The target, an HTH bat-type domain-containing protein from Sulfolobaceae: MSLFNLSLVTFEIDHEDCWSKLTSSFPVQVKTIFAKPSKGKDYILGMDEVKTYNRRVFKDFLKSFKKEKSIYEIIQILELDSRRGIYRILFKERYENMIMSIIENYMTLYIKDLIKEGNERLLLIMPSSDVTMLKRDLESIGKIHYFNAKLVNFNDFVPTFFDFSEQERNAVLHAIRLGYYEYPRRINLEELGKIMGISKPTLEEYLRKAEKKIMSKIFREFYQQDLLFHSPDY

The starting design, a 75-residue minibinder: DSDDDVSDLAIFIREMIQIVFIFIIFGGNDEARALARMLLSIARRVQKDNPNSRALKRRIKFIEEMLKELDEMDQ

Computed backbone of the complex, before any changes:
């Protein structure tokens, strides 16, 4: 099912005058947890997750990160998992000529990045009609090493929202494609398991885990929606 | 609130559009249409105060096209 003419866009960009270049000098990998431009576009409020070998590498990286011209303020630093070398930085950075500032102008359905070895690698899902303009905007702020776009199958796209394991993704995709979730149902679990080459109990486990992830996301998003539109001012 | 109404709404729309697609996949086209219409109404209200926002313009266009596709699926 190819509804809405969506593209999976992947690119890698060498972004000039950005702290991302520090990832060529330090053995760290960085991903964006969120990036939110301020209303006046004075800065981007960002939270990034930094994976390092150890605390010493993190501290050395952080010392240089603080000194970058694009970094306005370090608000908070969190050590999430010292054994795995995982840290988070909450900070304010320059708005102008930043990848996330460009991306805000587009209807993205999914954003994932990885910043390492001086480069920013991104994966987006977005309307196909906007891809050429996105590429032009990105070329204005950096050197693109590669840029690929392909139409996405809608069924392949949706599981990326939920951080499924491979087994969970395969189970839910087969269940959707073969009509397990339709009313009336076009296939039962025993038949579905046979097609997938796994036992019914194993399939049930994968689907239960996937369904929990889906329902948790739906419930949380609707709860927040209800608060926004039905909560009185204090 | 003086914080990022457009940026906050843009993030909210992305998250809710994911839920619209979940409704569609599980056969809930009426629910998908209702949620998409609500999002469009909110986006148009905020656009009134932010007429030059490319972020809102693209999101409104996408939601309008989504609603058109949903209507065609019922054919």
């Amino acid at each position: 099912m190819s509804l809405f003419n969506l593209s999976l866009v992947t690119f890698e960009i060498d972004h000039e005058d950005c702290w991302s270049k520090l990832t060529s000098s330090f053995p760290v990998q960085v991903k964006t947890i969120f990036a939110k431009p301020s209303k006046g576009k004075d800065y981007i409020l960002g939270m990034d997750e930094v994976k390092t070998y150890n605390r010493r590498v993190f501290k050395d990286f952080l010392k240089s990160f603080k000194k970058e011209k694009s970094i306005y303020e370090i608000i908070q630093i969190l050590e999430l998992d010292s054994r795995r070398g995982i840290y988070r930085i909450l900070f304010k950075e320059r708005y102008e000529n930043m990848i996330m500032s460009i991306i805000e102008n587009y209807m993205t359905l999914y954003i994932k990045d990885l910043i390492k070895e001086g480069n920013e690698r991104l994966l987006l899902i977005m309307p196909s009609s906007d891809v050429t303009m996105l590429k032009r905007d990105l070329e204005s702020i950096g050197k693109i090493h590669y840029f690929n776009a392909k139409l996405v199958n809608f069924n392949d796209f949706v599981p990326t929202f939920f951080d499924f394991s491979e087994q969970e993704r395969n189970a839910v995709l087969h269940a959707i494609r073969l009509g397990y979730y339709e009313y009336p149902r076009r296939i039962n679990l025993e038949e579905l398991g046979k097609i997938m080459g796994i036992s019914k109990p194993t399939l049930e486990e994968y689907l239960r885990k996937a369904e929990k992830k889906i329902m948790s996301k739906i419930f949380r998003e609707f709860y927040q929606q209800d608060l926004l539109f039905h909560s009185p001012d204090y | 609130d003086s914080d990022d109404d457009v940026s906050d709404l843009a993030i909210f729309i992305r998250e809710m559009i994911q839920i619209v697609f979940i409704f569609i996949i599980f056969g809930g086209n009426d629910e998908a249409r209702a949620l998409a219409r609500m999002l469009l109404s909110i986006a148009r209200r905020v656009q009134k105060d932010n007429p030059n926002s490319r972020a809102l313009k693209r999101r409104i266009k996408f939601i309008e096209e989504m609603l058109k596709e949903l209507d065609e699926m019922d054919q």

The site combines a hydrophobic stretch, including target F4, M107, L109 and F154, with charged residues such as K36, D130 and K217. The binder meets it mainly through helices 1 and 3. All structures and binding outcomes here come from modeling, not measurement.

## Glutamine 18

What does Q18R do in the binder's helix 1?

Prediction: Computed binding goes down sharply. Q18 hydrogen-bonds to target K217 and the L109 backbone, and rests against F161. Arginine keeps the backbone bond and pairs with target E221, but puts a positive charge beside K217, whose salt bridge to binder E15 disappears. A neutral polar group probably suits this spot better.

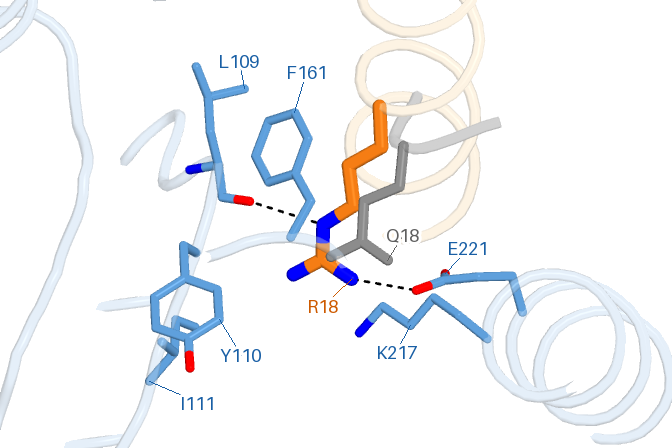
Q18R near target L109, F161, K217 and E221, with the old side chain gray, the new one orange and target residues blue. Only one of the repeated predictions is pictured each time, with dashes for its possible hydrogen bonds; the text follows the consensus of the predictions, so the two can differ.

## Helices 2 and 3

How do R37K, R45K and A55G fare together?

Prediction: The combination is computed to be favorable and becomes the running best. Positions 37 and 45 in helix 2 make no lasting target contact with either side chain. Position 55 in helix 3 grazes target E104 and N105, and as glycine also Y106. These contacts don't explain the gain or single out a mutation.

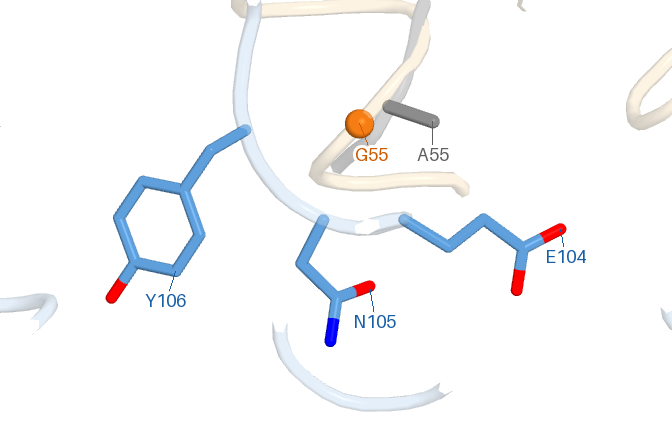
A55G beside target E104, N105 and Y106.

## Glycine 55

What happens with G55W?

Prediction: It is computed to be strongly unfavorable. Where glycine only brushed the target, tryptophan presses against N105. Binder S7 loses its hydrogen bond to target E104, and binder I13 leaves target M107, suggesting that the bulky ring disturbs the surrounding fit.

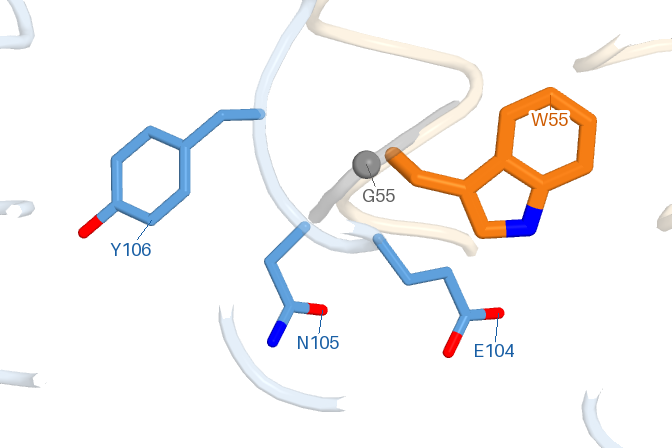
G55W beside target E104, N105 and Y106.

## Methionine 66

How does M66V in helix 3 compare?

Prediction: Computed binding goes up, and V66 is carried forward. Both side chains lie against target F4, so the contacts offer no clear explanation. Valine may make the same contact with less flexibility to give up.

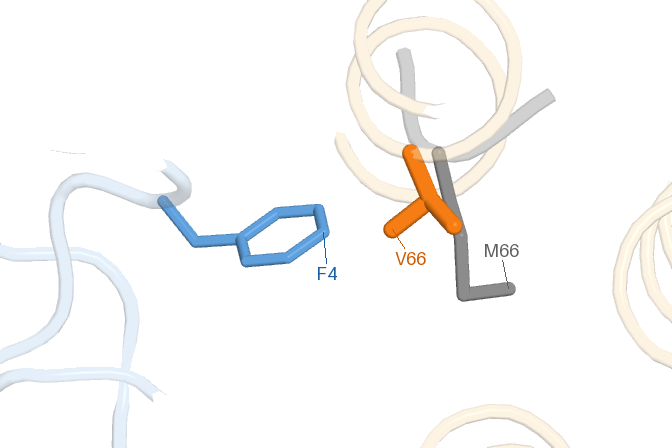
M66V next to target F4.

## Positions 21, 25 and 66

What about F21T, I25W and V66I?

Prediction: Computed binding falls steeply. In helix 1, F21 touches target F4, L109, F154 and F157, while threonine reaches only F154 and F157. W25 trades target F154 for neighbors including V172 and L173, and I66 stays on F4. Lost aromatic packing is one plausible cause, though the mutations can't be separated.

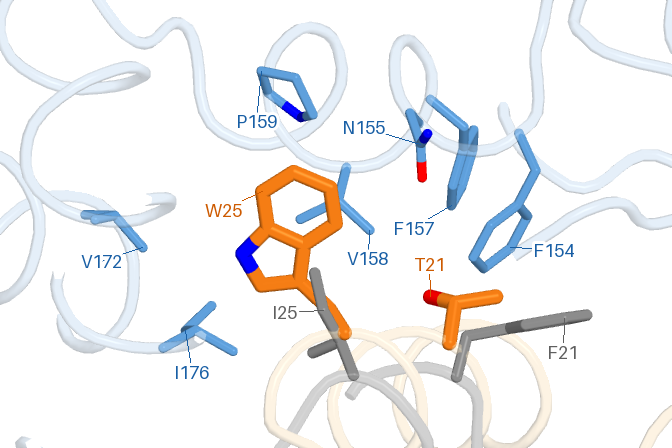
I25W and F21T among target F154, F157, V158, V172 and I176.

## Positions 5, 11 and 66

How does the binder respond to D5I, I11L and V66I?

Prediction: This set is computed to be unfavorable. Loop position 5 has no stable target contact before or after, and I66 still meets target F4. In helix 1, L11 loses the contact isoleucine made with target K36, which may contribute.

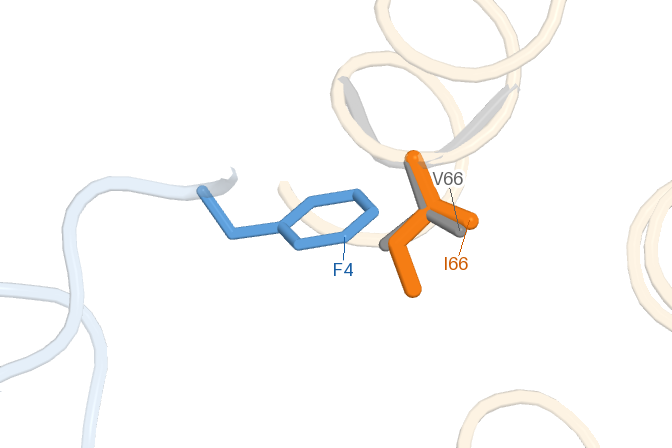
V66I next to target F4.

## Isoleucine 25

What does I25K do?

Prediction: Computed binding is essentially unchanged, so I25 stays. Isoleucine touches target F154, V158 and I176, while lysine keeps only V158. Perhaps its carbon chain supplies some packing while its charge reaches water.

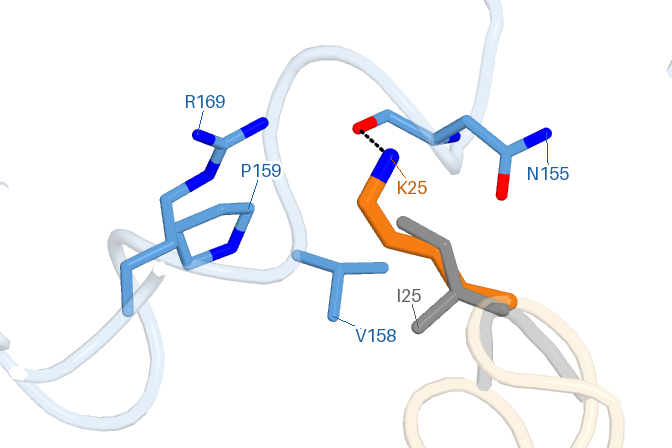
I25K near target N155, V158, P159 and R169, with the old binder laid onto the new pose.

## Arginine 14

What follows from R14H in helix 1?

Prediction: Computed binding goes down. Arginine lies along target T108, L109 and I111, whereas histidine makes a hydrogen bond to the T108 backbone instead. The binder shifts, and its S7 and D8 lose their polar links to the target. Arginine's length probably helps seat this end of the helix.

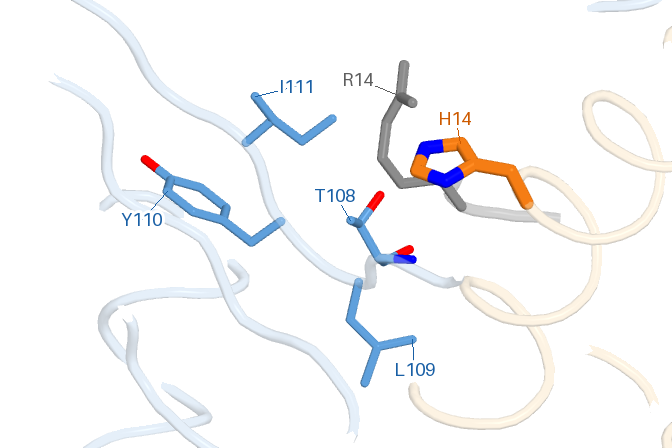
R14H beside target T108, L109, Y110 and I111.

## Position 25 again

And I25L?

Prediction: The mutation is computed to be favorable and joins the running best. Leucine keeps isoleucine's partners, target F154, V158 and I176, while binder I19 picks up target F222. Its different branching may fit this nonpolar patch better, and leucine generally favors helices.

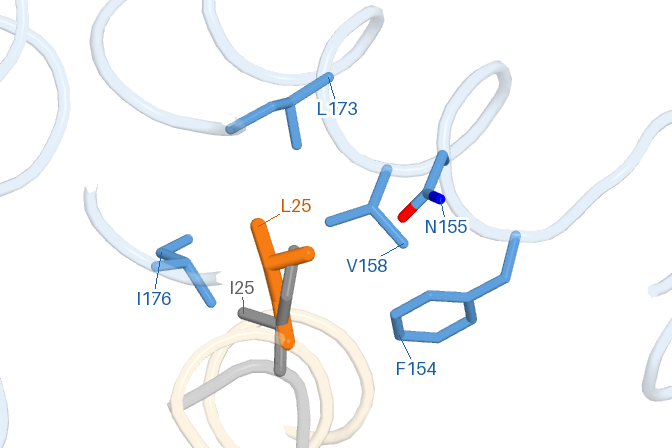
I25L among target F154, N155, V158, L173 and I176.

## Positions 21, 25 and 59

What do F21L, L25K and R59H do together?

Prediction: They are computed to be highly unfavorable, and the binder can't be placed reliably. The mutations alter hydrophobic packing around target F154 and replace the helix 3 arginine that bonds to the target backbone. With the pose uncertain, the new contacts can't be read.

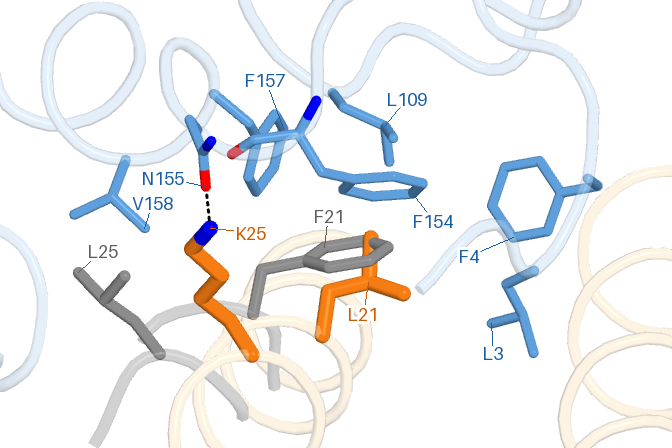
F21L and L25K near target F4, L109, F154, F157 and V158.

## Lysine 61

How does K61R in helix 3 fare?

Prediction: Computed binding holds about level, and K61 is kept. Lysine only skims target S129 and arginine finds no consistent partner, as might be expected at the interface's edge.

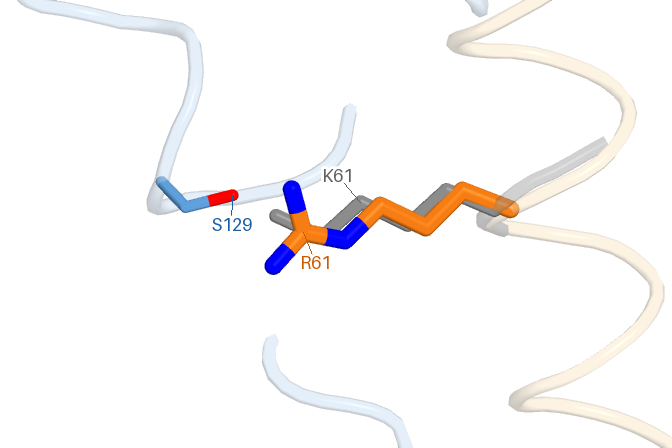
K61R near target S129.

## Arginine 59

What does R59H do alone?

Prediction: Computed binding drops. Arginine hydrogen-bonds to the backbone of target E104 and Y106 and leans on M107. Histidine touches Y106 and M107 but makes neither bond here. Arginine's reach and multiple donors likely suit this stretch of backbone better.

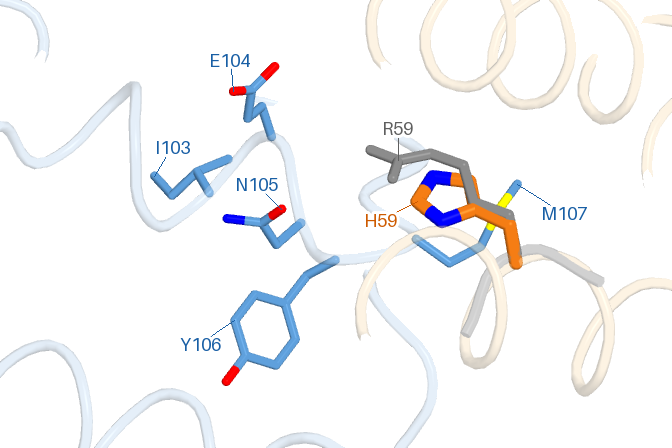
R59H beside target E104, N105, Y106 and M107.

## Positions 13, 26 and 69

What comes of I13V, F26R and E69Y?

Prediction: The variant is computed to be unfavorable. V13 stays on target M107, and Y69 adds target L3 to the existing F4 contact. In helix 1, however, F26 sat against target I176, Y181 and I214, and arginine settles on none of them. That lost packing is a likely contributor, though untested alone.

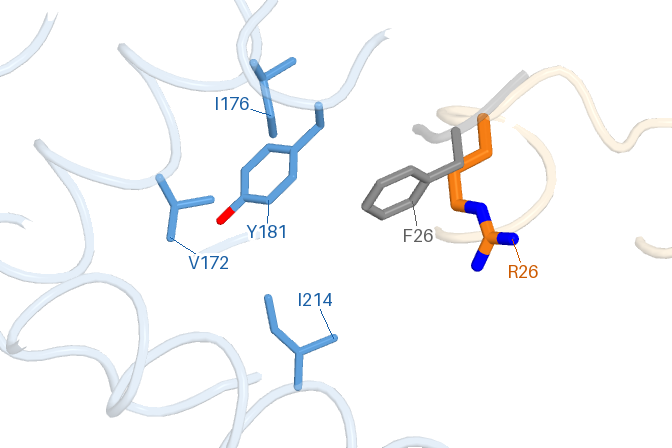
F26R near target V172, I176, Y181 and I214.

## Positions 17, 21 and 59

How about I17M, F21L and R59H?

Prediction: Computed binding goes down. M17 keeps target M107 but loses L109, while L21 retains phenylalanine's partners and adds F161. H59 bonds to the target backbone at Y106 but not E104. R59H alone already lowered computed binding, so the other mutations' effects are unclear.

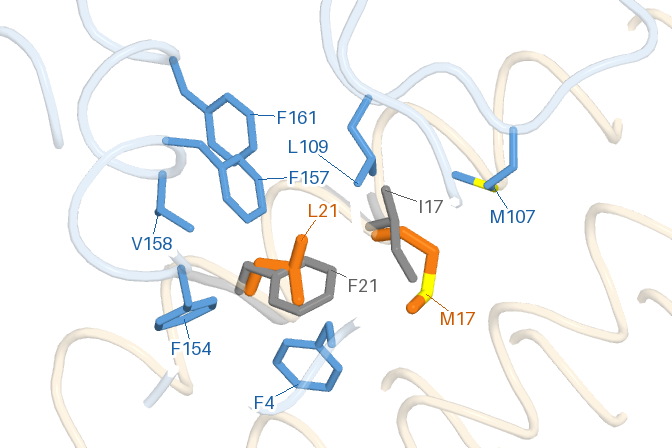
F21L and I17M among target F4, M107, L109, F154, F157 and F161.

## Positions 21, 58 and 69

What happens with F21L, R58I and E69A?

Prediction: Computed binding goes down by a wide margin. In helix 3, I58 still touches target Y106 but lacks arginine's salt bridge to D130 and hydrogen bond to the N105 backbone. L21 loses target F154 and F157, A69 swaps F4 for L3, and the binder shifts. These losses may compound one another.

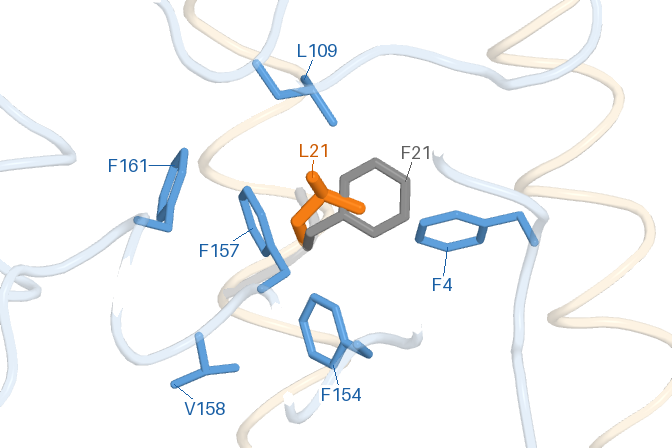
F21L near target F4, L109, F154 and F157.

## Phenylalanine 62

What does F62L do in helix 3?

Prediction: It is computed to be very unfavorable, with no trustworthy pose. Phenylalanine nestles among target L6, M107, L109 and P127. Leucine is also hydrophobic, but may be too small or the wrong shape to replace the ring.

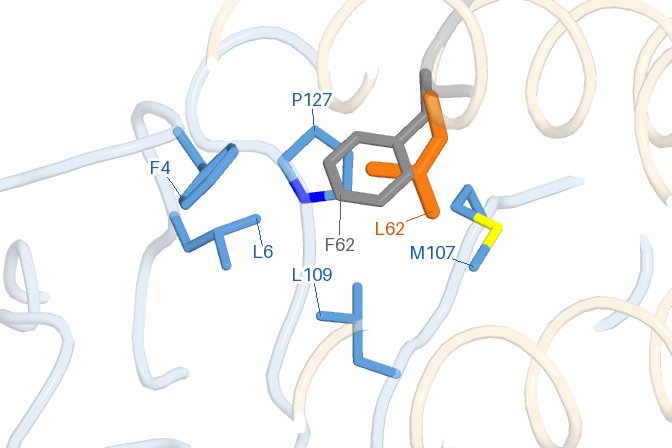
F62L near target L6, M107, L109 and P127, with the variant laid onto the earlier design's pose.

## What this target wants

The best design carries I25L, R37K, R45K, A55G and M66V: DSDDDVSDLAIFIREMIQIVFIFILFGGNDEARALAKMLLSIARKVQKDNPNSRGLKRRIKFIEEVLKELDEMDQ

Its computed binding is far better than the starting design's, and its interface is modeled with confidence.

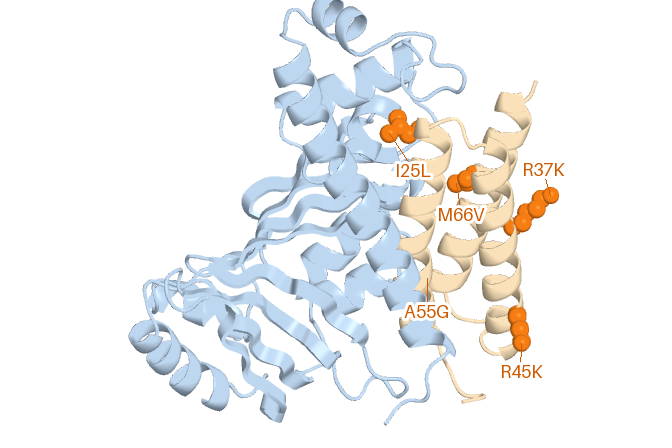
The final complex, with the target pale blue, the binder pale orange and side chains that differ from the start as orange spheres.

The predictions favor an aromatic ring at binder position 62, against target L6, M107, L109 and P127. Binder F21 and F26 also cover hydrophobic patches, though they were changed only alongside other mutations. Leucine is preferred at binder position 25, where lysine merely matches isoleucine, and valine is preferred to methionine at 66.

For polar contacts, the predictions favor a neutral glutamine at binder position 18 beside target K217, and long arginines at 14 and 59 along the target's 104–111 stretch. With less direct evidence, they also support binder R58 opposite target D130. They argue against bulk at binder position 55, arginine at 18, histidine at 14 or 59, and leucine at 62.